# A nanobody against the PH domain of pleckstrin-2

A tyrosine stands out from a strand of the human pleckstrin-2 PH domain, offering a binder both an aromatic ring and a hydroxyl. The nanobody variants ranked here address the surface around it. All structures and binding outcomes are computational predictions, and none comes from an assay.

Target: TVVKQGYLAKQGHKRKNWKVRRFVLRKDPAFLHYYDPSKEENRPVGGFSLRGSLVSALEDNGVPTGVKGNVQGNLFKVITKDDTHYYIQASSKAERAEWIEAIKKLT

Starting nanobody: EVQLVESGGGLVQPGRSLTLSCAASGFTEPPNLAGWYRQAPGKQRELVAAILGVIPYYADSVKGRFTISRDNAKNSIYLQMNSLRPEDTALYYCAAVISSDPDLWYWGQGTQVTVSS

Folding the sequences together gives this model.
Amino acid sequence: TVVKQGYLAKQGHKRKNWKVRRFVLRKDPAFLHYYDPSKEENRPVGGFSLRGSLVSALEDNGVPTGVKGNVQGNLFKVITKDDTHYYIQASSKAERAEWIEAIKKLT
Amino acid sequence: EVQLVESGGGLVQPGRSLTLSCAASGFTEPPNLAGWYRQAPGKQRELVAAILGVIPYYADSVKGRFTISRDNAKNSIYLQMNSLRPEDTALYYCAAVISSDPDLWYWGQGTQVTVSS
């Protein structure tokens, strides 16, 4: 079941570059999928379970050393149960708050 | 009624520059994602550049050559295209999405860019 969807930027794991992705938040099971916005295919680029995960806002003065590239604020992270770190930027501070709240309800 | 109107396309020689403009009207809220797609004959439409809020993003094929910008006072989105190559030849579309309805893309009619000697 889709709970929330929209466009966010995600840092890539290999090249640490920022890419715009369509994110889809699902429940039962709690999952976050992301898709390439330039393609019409049904298959996500990636995704991860939100069970046992942590989500938090990152303030501009607290940007972790592993975060590279164009950081304009509105940054948050999700840490999965297996300790994978996802860094995500929203289009605004308000949108960041909405995404964090929606994710927390499922964790 | 939402409208996106592109301008600035044309025929140019390789290595030259063009600036595309997109005038937006009719939105009740600023788009959270706006940008440029292009489609060459026989190819799939591809994202060229986008602004998420104020944060610019580029396709790898144009990074370093193209610059996207946004002027909120004029409700306009621009694409500065430098060092143009024949493979940049395409119909360029302005596109936008609002956060309340991410499935509904708004599109312009497109402006043709042709790079040929």
């Amino acid at each position: 079941t889709v709970v929330k969807q929209g466009y966010l930027a995600k840092q890539g794991h290999k090249r640490k570059n920022w890419k715009v992705r369509r994110f889809v938040l699902r429940k039962d099971p709690a999952f976050l999928h992301y898709y390439d916005p330039s393609k019409e295919e049904n298959r996500p680029v990636g995704g991860f379970s939100l069970r046992g995960s942590l989500v938090s806002a990152l303030e501009d003065n607290g940007v972790p050393t592993g975060v590279k590239g164009n950081v304009q604020g509105n940054l948050f992270k999700v840490i999965t149960k297996d300790d994978t770190h996802y860094y995500i930027q929203a289009s605004s501070k308000a949108e960041r708050a909405e995404w964090i709240e929606a994710i927390k309800k499922l964790t | 009624e939402v409208q996106l109107v592109e301008s600035g396309g044309g025929l140019v020689q390789p290595g030259r520059s063009l600036t595309l403009s997109c005038a937006a009207s009719g939105f009740t809220e600023p788009p959270n994602l706006a940008g440029w797609y292009r489609q060459a004959p026989g190819k799939q439409r591809e994202l060229v550049a986008a602004i998420l809020g104020v944060i610019p993003y580029y396709a790898d094929s144009v990074k370093g050559r193209f610059t996207i910008s946004r002027d909120n006072a004029k409700n306009s989105i621009y694409l500065q295209m430098n060092s143009l190559r024949p493979e940049d030849t395409a119909l360029y579309y302005c596109a936008a999405v609002i956060s309340s309805d991410p499935d509904l893309w708004y599109w312009g009619q497109g402006t043709q860019v042709t790079v040929s000697s």

Numbering is sequential along each chain, not an antibody scheme. Mutations are always in the binder, and the residues they contact, such as that tyrosine, Tyr7, are the target's. Each step modifies the running best, initially the starting nanobody.

## The loops around target Tyr7

Step 1 changes Val97 to Glu and Asp103 to Leu in CDR3. Val97 rests on target Tyr7, while Asp103 hydrogen-bonds to Gln5 and forms a salt bridge with Arg22. Once both mutations are in the sequence, predicted affinity is far lower. No reliable pose emerges, though a charge beside the ring and the loss of polar pairing are both plausible costs.

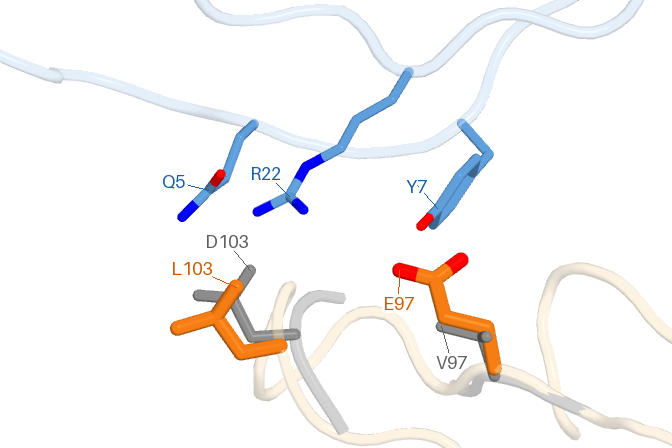
Asp103 to Leu and Val97 to Glu, overlaid on the earlier pose, with old side chains gray, new ones orange, and target Gln5, Tyr7 and Arg22 blue. Only one of the repeated predictions is pictured each time, with dashes for its possible hydrogen bonds; only those that persist from model to model count as bonds in the text.

Step 2 changes Leu52 to Asn and Ile55 to Gln in CDR2. Leu52 lies against target Tyr7, Leu8, Ala9 and Ser91, and Ile55 against Gln89. With the running best as the baseline, the pair sharply lowers predicted affinity. The binder cannot be placed with confidence; amides may be poor substitutes for hydrocarbon on this largely nonpolar patch.

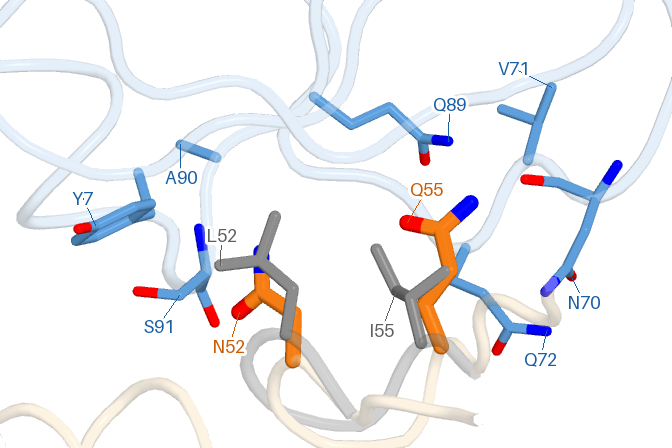
Leu52 to Asn and Ile55 to Gln, overlaid on the earlier pose, near target Tyr7, Gln89 and Ser91.

Step 3 changes Asn32 to Tyr in CDR1, Val54 to Thr in CDR2, and Ser99 to Arg and Asp103 to Thr in CDR3. Asn32 hydrogen-bonds to target Glu95, Val54 grazes Gln72, Ser99 grazes Glu95, and Asp103 pairs with Gln5 and Arg22. Predicted binding improves, and this becomes the running best.

Tyr32 lies against target Tyr7 and hydrogen-bonds to its backbone, while Arg99 forms a salt bridge with Glu95 on the helix. Thr54 has no stable partner and Thr103 only brushes Gln5 and Arg22. The aromatic packing and new charge pair probably outweigh the lost bonds, though neither is tested alone.

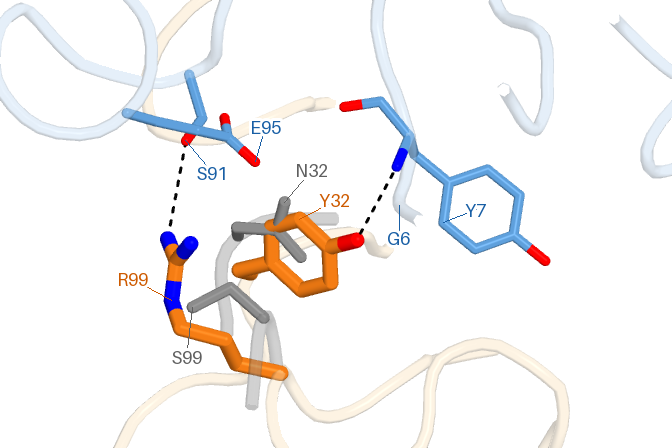
Asn32 to Tyr and Ser99 to Arg, with target Tyr7, Ser91 and Glu95.

Step 4 changes Leu33 to Gln in CDR1, and Leu52 to Tyr and Gly53 to Pro in CDR2. Leu33 touches target Tyr7 and Val20, Leu52 touches Tyr7, Leu8 and Ser91, and Gly53 skims Ser91. Once these are in, expected affinity is far lower. There is no dependable pose, but replacing both leucines may disrupt the nonpolar cover over Tyr7, and proline may strain the loop.

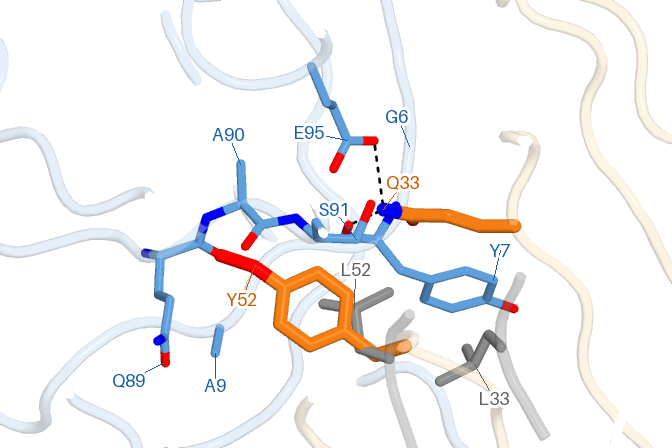
Leu52 to Tyr and Leu33 to Gln, with target Tyr7, Ala9 and Ser91.

## The target's Lys19 strand and Pro37 loop

Step 5 changes Tyr57 to Asp in CDR2, and Thr103 to Glu and Trp105 to Phe in CDR3. Tyr57 covers target Ala9, Trp18 and Val20 and hydrogen-bonds to Gln89. Thr103 brushes Gln5 and Arg22, and Trp105 hydrogen-bonds to Tyr7 while resting on it and Pro37. Against the running best, the set raises predicted affinity and is carried forward.

Asp57 forms a salt bridge with target Lys19 and a hydrogen bond to the Val20 backbone. Glu103 hydrogen-bonds to Gln5, binder Thr54 now bonds to Gln72, and Phe105 keeps only the packing on Tyr7. The new polar contacts likely more than repay what the two replaced rings supplied.

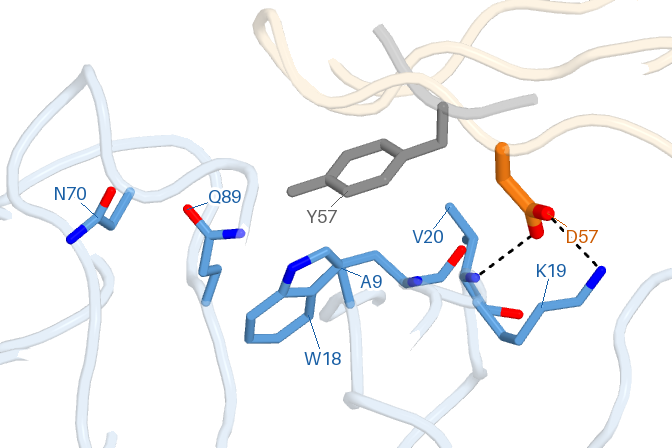
Tyr57 to Asp, with target Trp18, Lys19, Val20 and Gln89.

Step 6 changes Leu52 to Trp, Ile55 to Pro and Asp57 to Tyr. Leu52 sits on the target's Tyr7 patch, Ile55 meets Ala9, Gln72 and Gln89, and Asp57 holds Lys19 and Val20. Modelled binding worsens greatly. Without a trustworthy pose, crowding by tryptophan, a distorted loop and the missing charge are all possible causes.

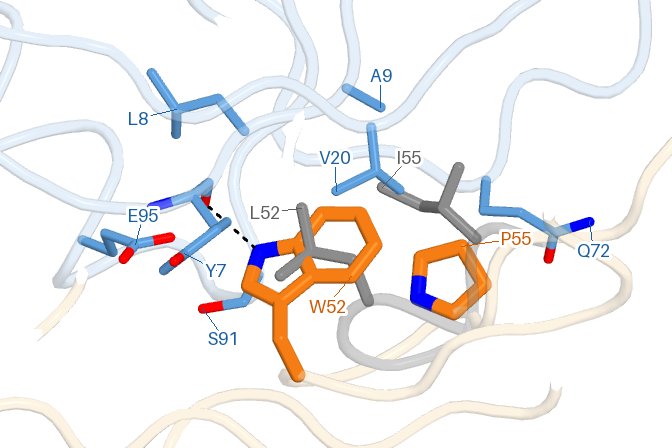
Leu52 to Trp and Ile55 to Pro, with target Tyr7, Ala9 and Gln72.

Step 7 changes Pro31 to Ile in CDR1 and Phe105 to Trp. Pro31 has no stable target contact, and Phe105 leans on target Tyr7. Once both are in, predicted affinity is higher, making this the running best. Trp105 regains its hydrogen bond to Tyr7 and its reach to Pro37, and binder Tyr32 adds contact with Ser91 and a hydrogen bond to Glu95. The indole's larger surface and NH donor are a likely reason, although Ile31, still without a partner, could help by reshaping CDR1.

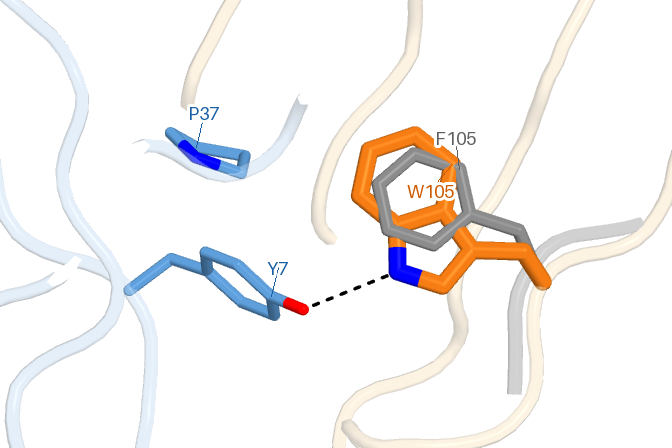
Phe105 to Trp, with target Tyr7 and Pro37.

## Between the target's sheet and helix

Step 8 changes Leu52 to Thr and Tyr58 to Glu in CDR2, and Pro102 to Trp in CDR3. Leu52 contacts target Tyr7, Leu8 and Ser91, and Tyr58 grazes Lys19. Pro102 fits against Gln5 and Tyr7, its backbone hydrogen-bonding to the latter. Relative to the running best, these greatly lower computed affinity. The pose is uncertain; a shorter residue at 52 and a bulkier one at 102 may both spoil the fit around Tyr7.

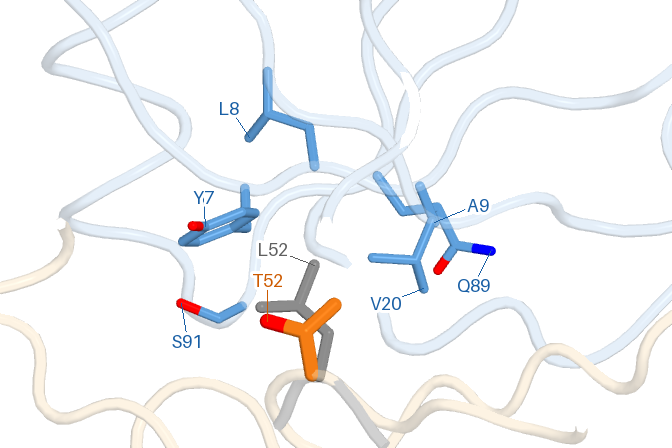
Leu52 to Thr, with target Tyr7, Leu8 and Ser91.

Step 9 changes Tyr32 to Glu, Asp57 to Tyr and Trp105 to Tyr. Tyr32 links target Tyr7, Ser91 and Glu95, Asp57 holds Lys19 and Val20, and Trp105 spans Tyr7 and Pro37. Predicted binding worsens markedly. Glu32 puts a negative charge near Glu95, Tyr57 trades the salt bridge for its earlier contacts, and Tyr105 packs without the hydrogen bond. Repulsion and lost polar bonds probably add together.

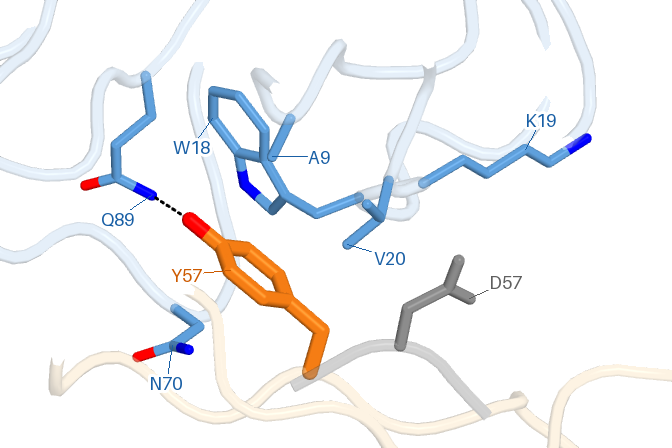
Asp57 to Tyr, with target Trp18, Lys19, Val20 and Gln89.

Step 10 changes Tyr32 to Met, Gly53 to Glu, Thr54 to Leu and Glu103 to Gln. Gly53 skims target Ser91, and the others make hydrogen bonds: Tyr32 to Tyr7 and Glu95, Thr54 to Asn70 and Gln72, and Glu103 to Gln5. Once all four are in, expected affinity is far lower. No convincing complex forms in the model, perhaps because two hydroxyls disappear and glutamate needs room that glycine does not.

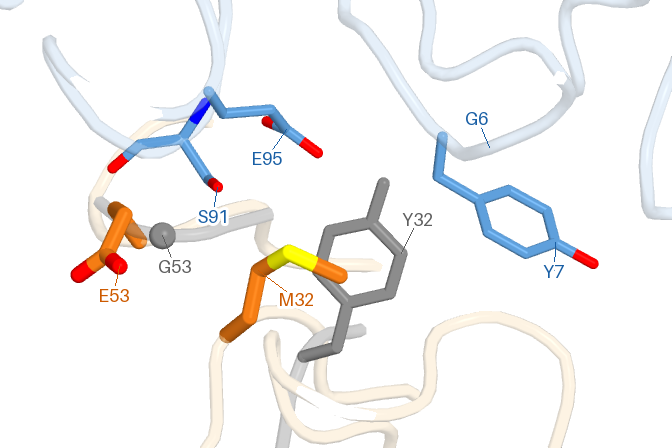
Tyr32 to Met and Gly53 to Glu, with target Tyr7, Ser91 and Glu95.

Step 11 changes Tyr32 to Gly, Leu52 to Ile and Asp57 to Ser. The first two share target Tyr7 and Ser91, and Asp57 pairs with Lys19. Compared with the running best, the set steeply lowers predicted affinity. Ile52 still packs on Tyr7 and Leu8, but Gly32 has no lasting contact and Ser57 merely touches Val20. Losing the ring and the salt bridge seems the likeliest cost.

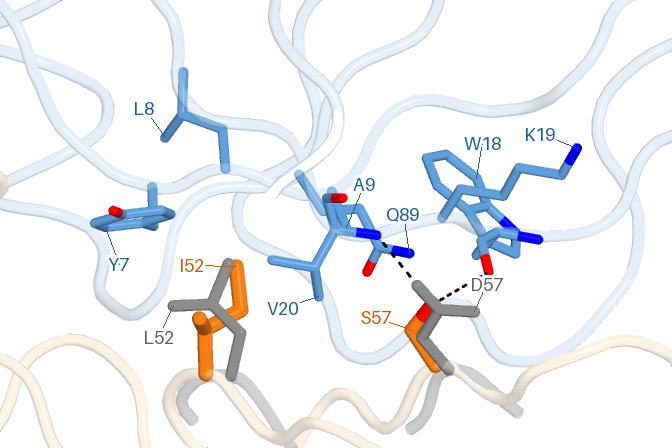
Leu52 to Ile and Asp57 to Ser, with target Tyr7, Leu8, Lys19 and Val20.

Step 12 changes Leu52 to Tyr, Arg99 to Glu and Glu103 to Gln. Leu52 occupies the target's Tyr7 patch, Arg99 now lies along Glu95 and forms a salt bridge with Glu98, and Glu103 bonds to Gln5. Computed binding worsens greatly. Tyr52 makes broad contact, hydrogen-bonding to Glu95 and the backbones of Tyr7 and Ser91, but Glu99 faces the like charge of Glu95 and Gln103 loses the bond to Gln5. Charge reversal beside the acidic helix may outweigh anything the tyrosine adds.

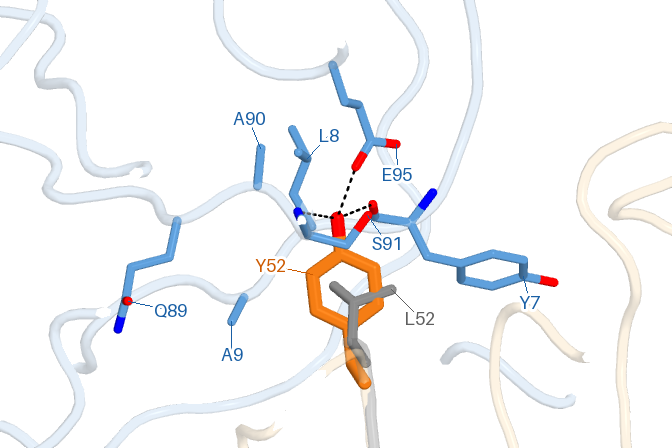
Leu52 to Tyr, with target Tyr7, Ser91 and Glu95.

Step 13 changes Ile55 to Val, Arg99 to Lys and Glu103 to Asp. Ile55 touches target Ala9, Gln72 and Gln89, Arg99 pairs with Glu98, and Glu103 with Gln5. Once these are in, predicted affinity is about unchanged, and the running best stays. Val55 meets Ala9, Trp18 and Gln89, Lys99 keeps the Glu98 salt bridge, and Asp103 pairs with Arg22. Each mutation preserves its position's chemistry, which probably explains the tolerance.

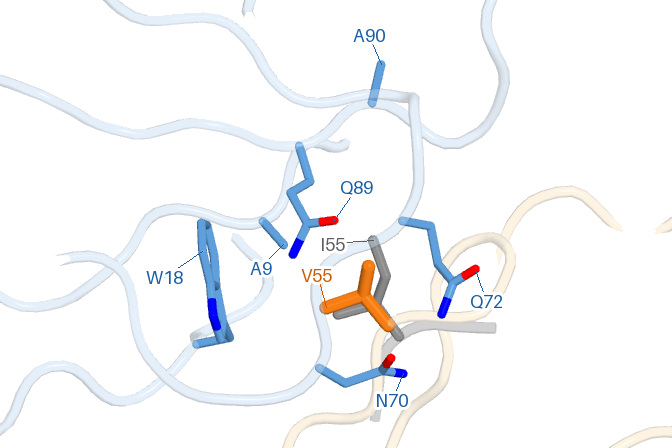
Ile55 to Val, with target Ala9, Trp18, Gln72 and Gln89.

## From target Val20 to the Gln72 loop

Step 14 changes Leu33 to Phe, Leu52 to Arg and Ile55 to His. The leucines share target Tyr7, Leu33 also reaches Val20, and Ile55 covers Ala9, Gln72 and Gln89. With the running best as the baseline, these sharply lower modelled affinity. The binder finds no reliable placement, possibly because this patch accommodates added bulk and charge poorly.

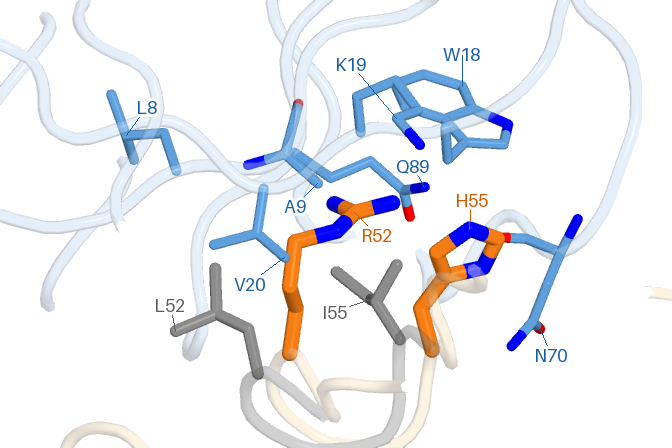
Leu52 to Arg and Ile55 to His, overlaid on the earlier pose, near target Leu8, Ala9, Val20 and Gln89.

Step 15 changes Asp57 to Phe, Tyr58 to Arg and Arg99 to Thr. Asp57 pairs with target Lys19, which Tyr58 grazes, and Arg99 pairs with Glu98. Predicted binding worsens substantially. Phe57 covers Ala9, Trp18 and Val20, while Arg58 and Thr99 lack stable partners. The ring's packing apparently cannot replace the salt bridges.

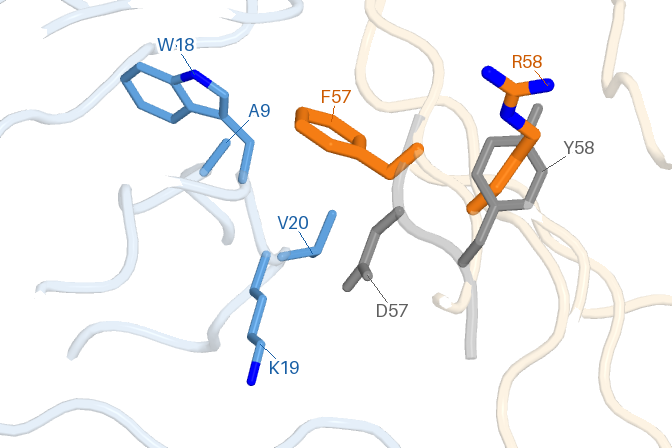
Asp57 to Phe and Tyr58 to Arg, with target Ala9, Trp18, Lys19 and Val20.

Step 16 changes Thr54 to Val and Arg99 to Pro. Thr54 hydrogen-bonds to target Gln72 and, through its backbone, Asn70, while Arg99 engages Glu95 and Glu98. Once both are in, computed affinity is far lower. Val54 still touches Gln72 but makes no hydrogen bonds, and Pro99 loses the helix. Either the missing hydroxyl or the missing charge could be responsible, and proline may also bend CDR3.

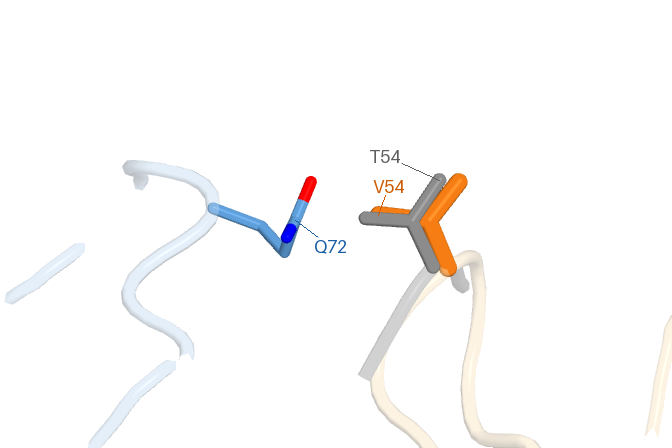
Thr54 to Val, with target Gln72.

Step 17 changes Leu33 to Ile and, in CDR2, Pro56 to Gln. Leu33 spans target Tyr7 and Val20, and Pro56 lightly brushes Trp18 and Asn70. Against the running best, the pair greatly lowers predicted affinity. Ile33 reaches only Tyr7, and Gln56 has no lasting contact. These small contact changes do not fully explain the drop; proline may help hold the loop's shape.

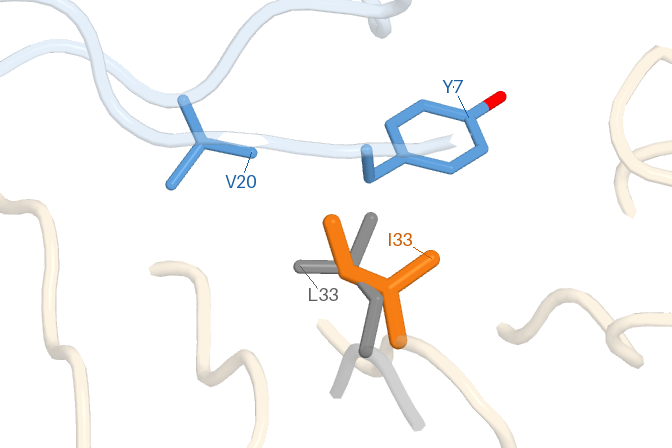
Leu33 to Ile, with target Tyr7 and Val20.

Step 18 changes Leu33 to Ile, Ile55 to Leu and Arg99 to His. Leu33 touches target Tyr7 and Val20, Ile55 touches Ala9, Gln72 and Gln89, and Arg99 pairs with Glu98. Expected binding worsens sharply. Leu55 adds contact with Trp18 and Asn70, but Ile33 again misses Val20 and the mostly neutral His99 only grazes Glu95. Those losses plausibly dominate.

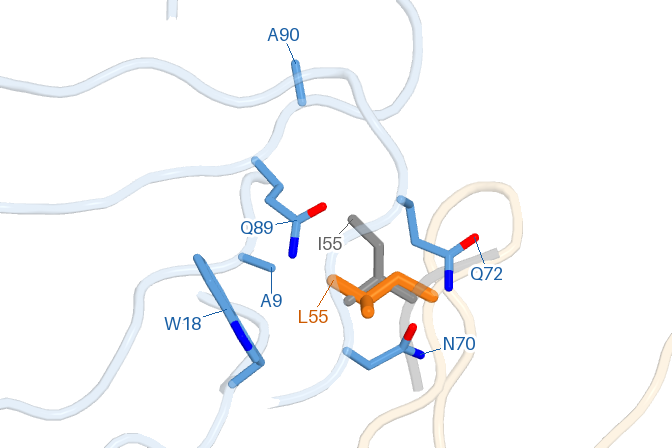
Ile55 to Leu, with target Ala9, Trp18, Asn70, Gln72 and Gln89.

## The whole interface

The overall best is the design from step 7, with a confidently modelled interface and far better predicted binding than the start. It carries Pro31 to Ile, Asn32 to Tyr, Val54 to Thr, Tyr57 to Asp, Ser99 to Arg and Asp103 to Glu.

Final nanobody: EVQLVESGGGLVQPGRSLTLSCAASGFTEPIYLAGWYRQAPGKQRELVAAILGTIPDYADSVKGRFTISRDNAKNSIYLQMNSLRPEDTALYYCAAVIRSDPELWYWGQGTQVTVSS

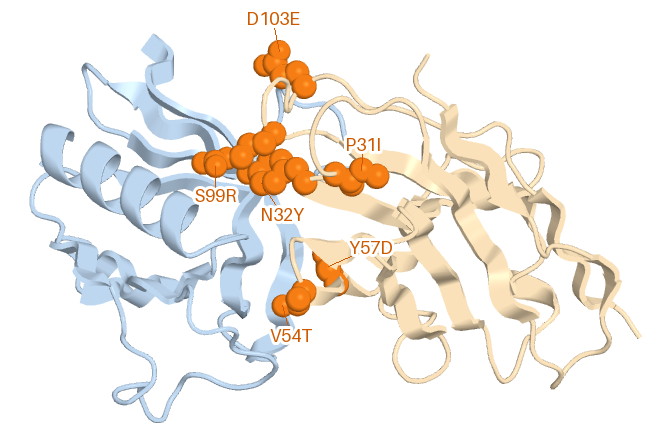
The final complex, with the target pale blue, the binder pale orange and side chains that differ from the start as orange spheres.

The predictions favor a binder that surrounds target Tyr7 with leucines at 33 and 52, proline at 102, and rings that also hydrogen-bond, Tyr32 and Trp105. Around this core they favor an acid at 57 for target Lys19, arginine or lysine at 99 for the helix's Glu95 and Glu98, and threonine at 54 for Gln72. Isoleucine or valine suits binder position 55, and either acid suits 103, facing target Gln5 or Arg22.

They disfavor acids at 32 or 99 beside target Glu95, the loss of charge at 57 or 99, and replacing either leucine, even with isoleucine. Since every step combines mutations, these preferences are inferred from patterns across variants, and broader contact at one position does not by itself mean better predicted binding.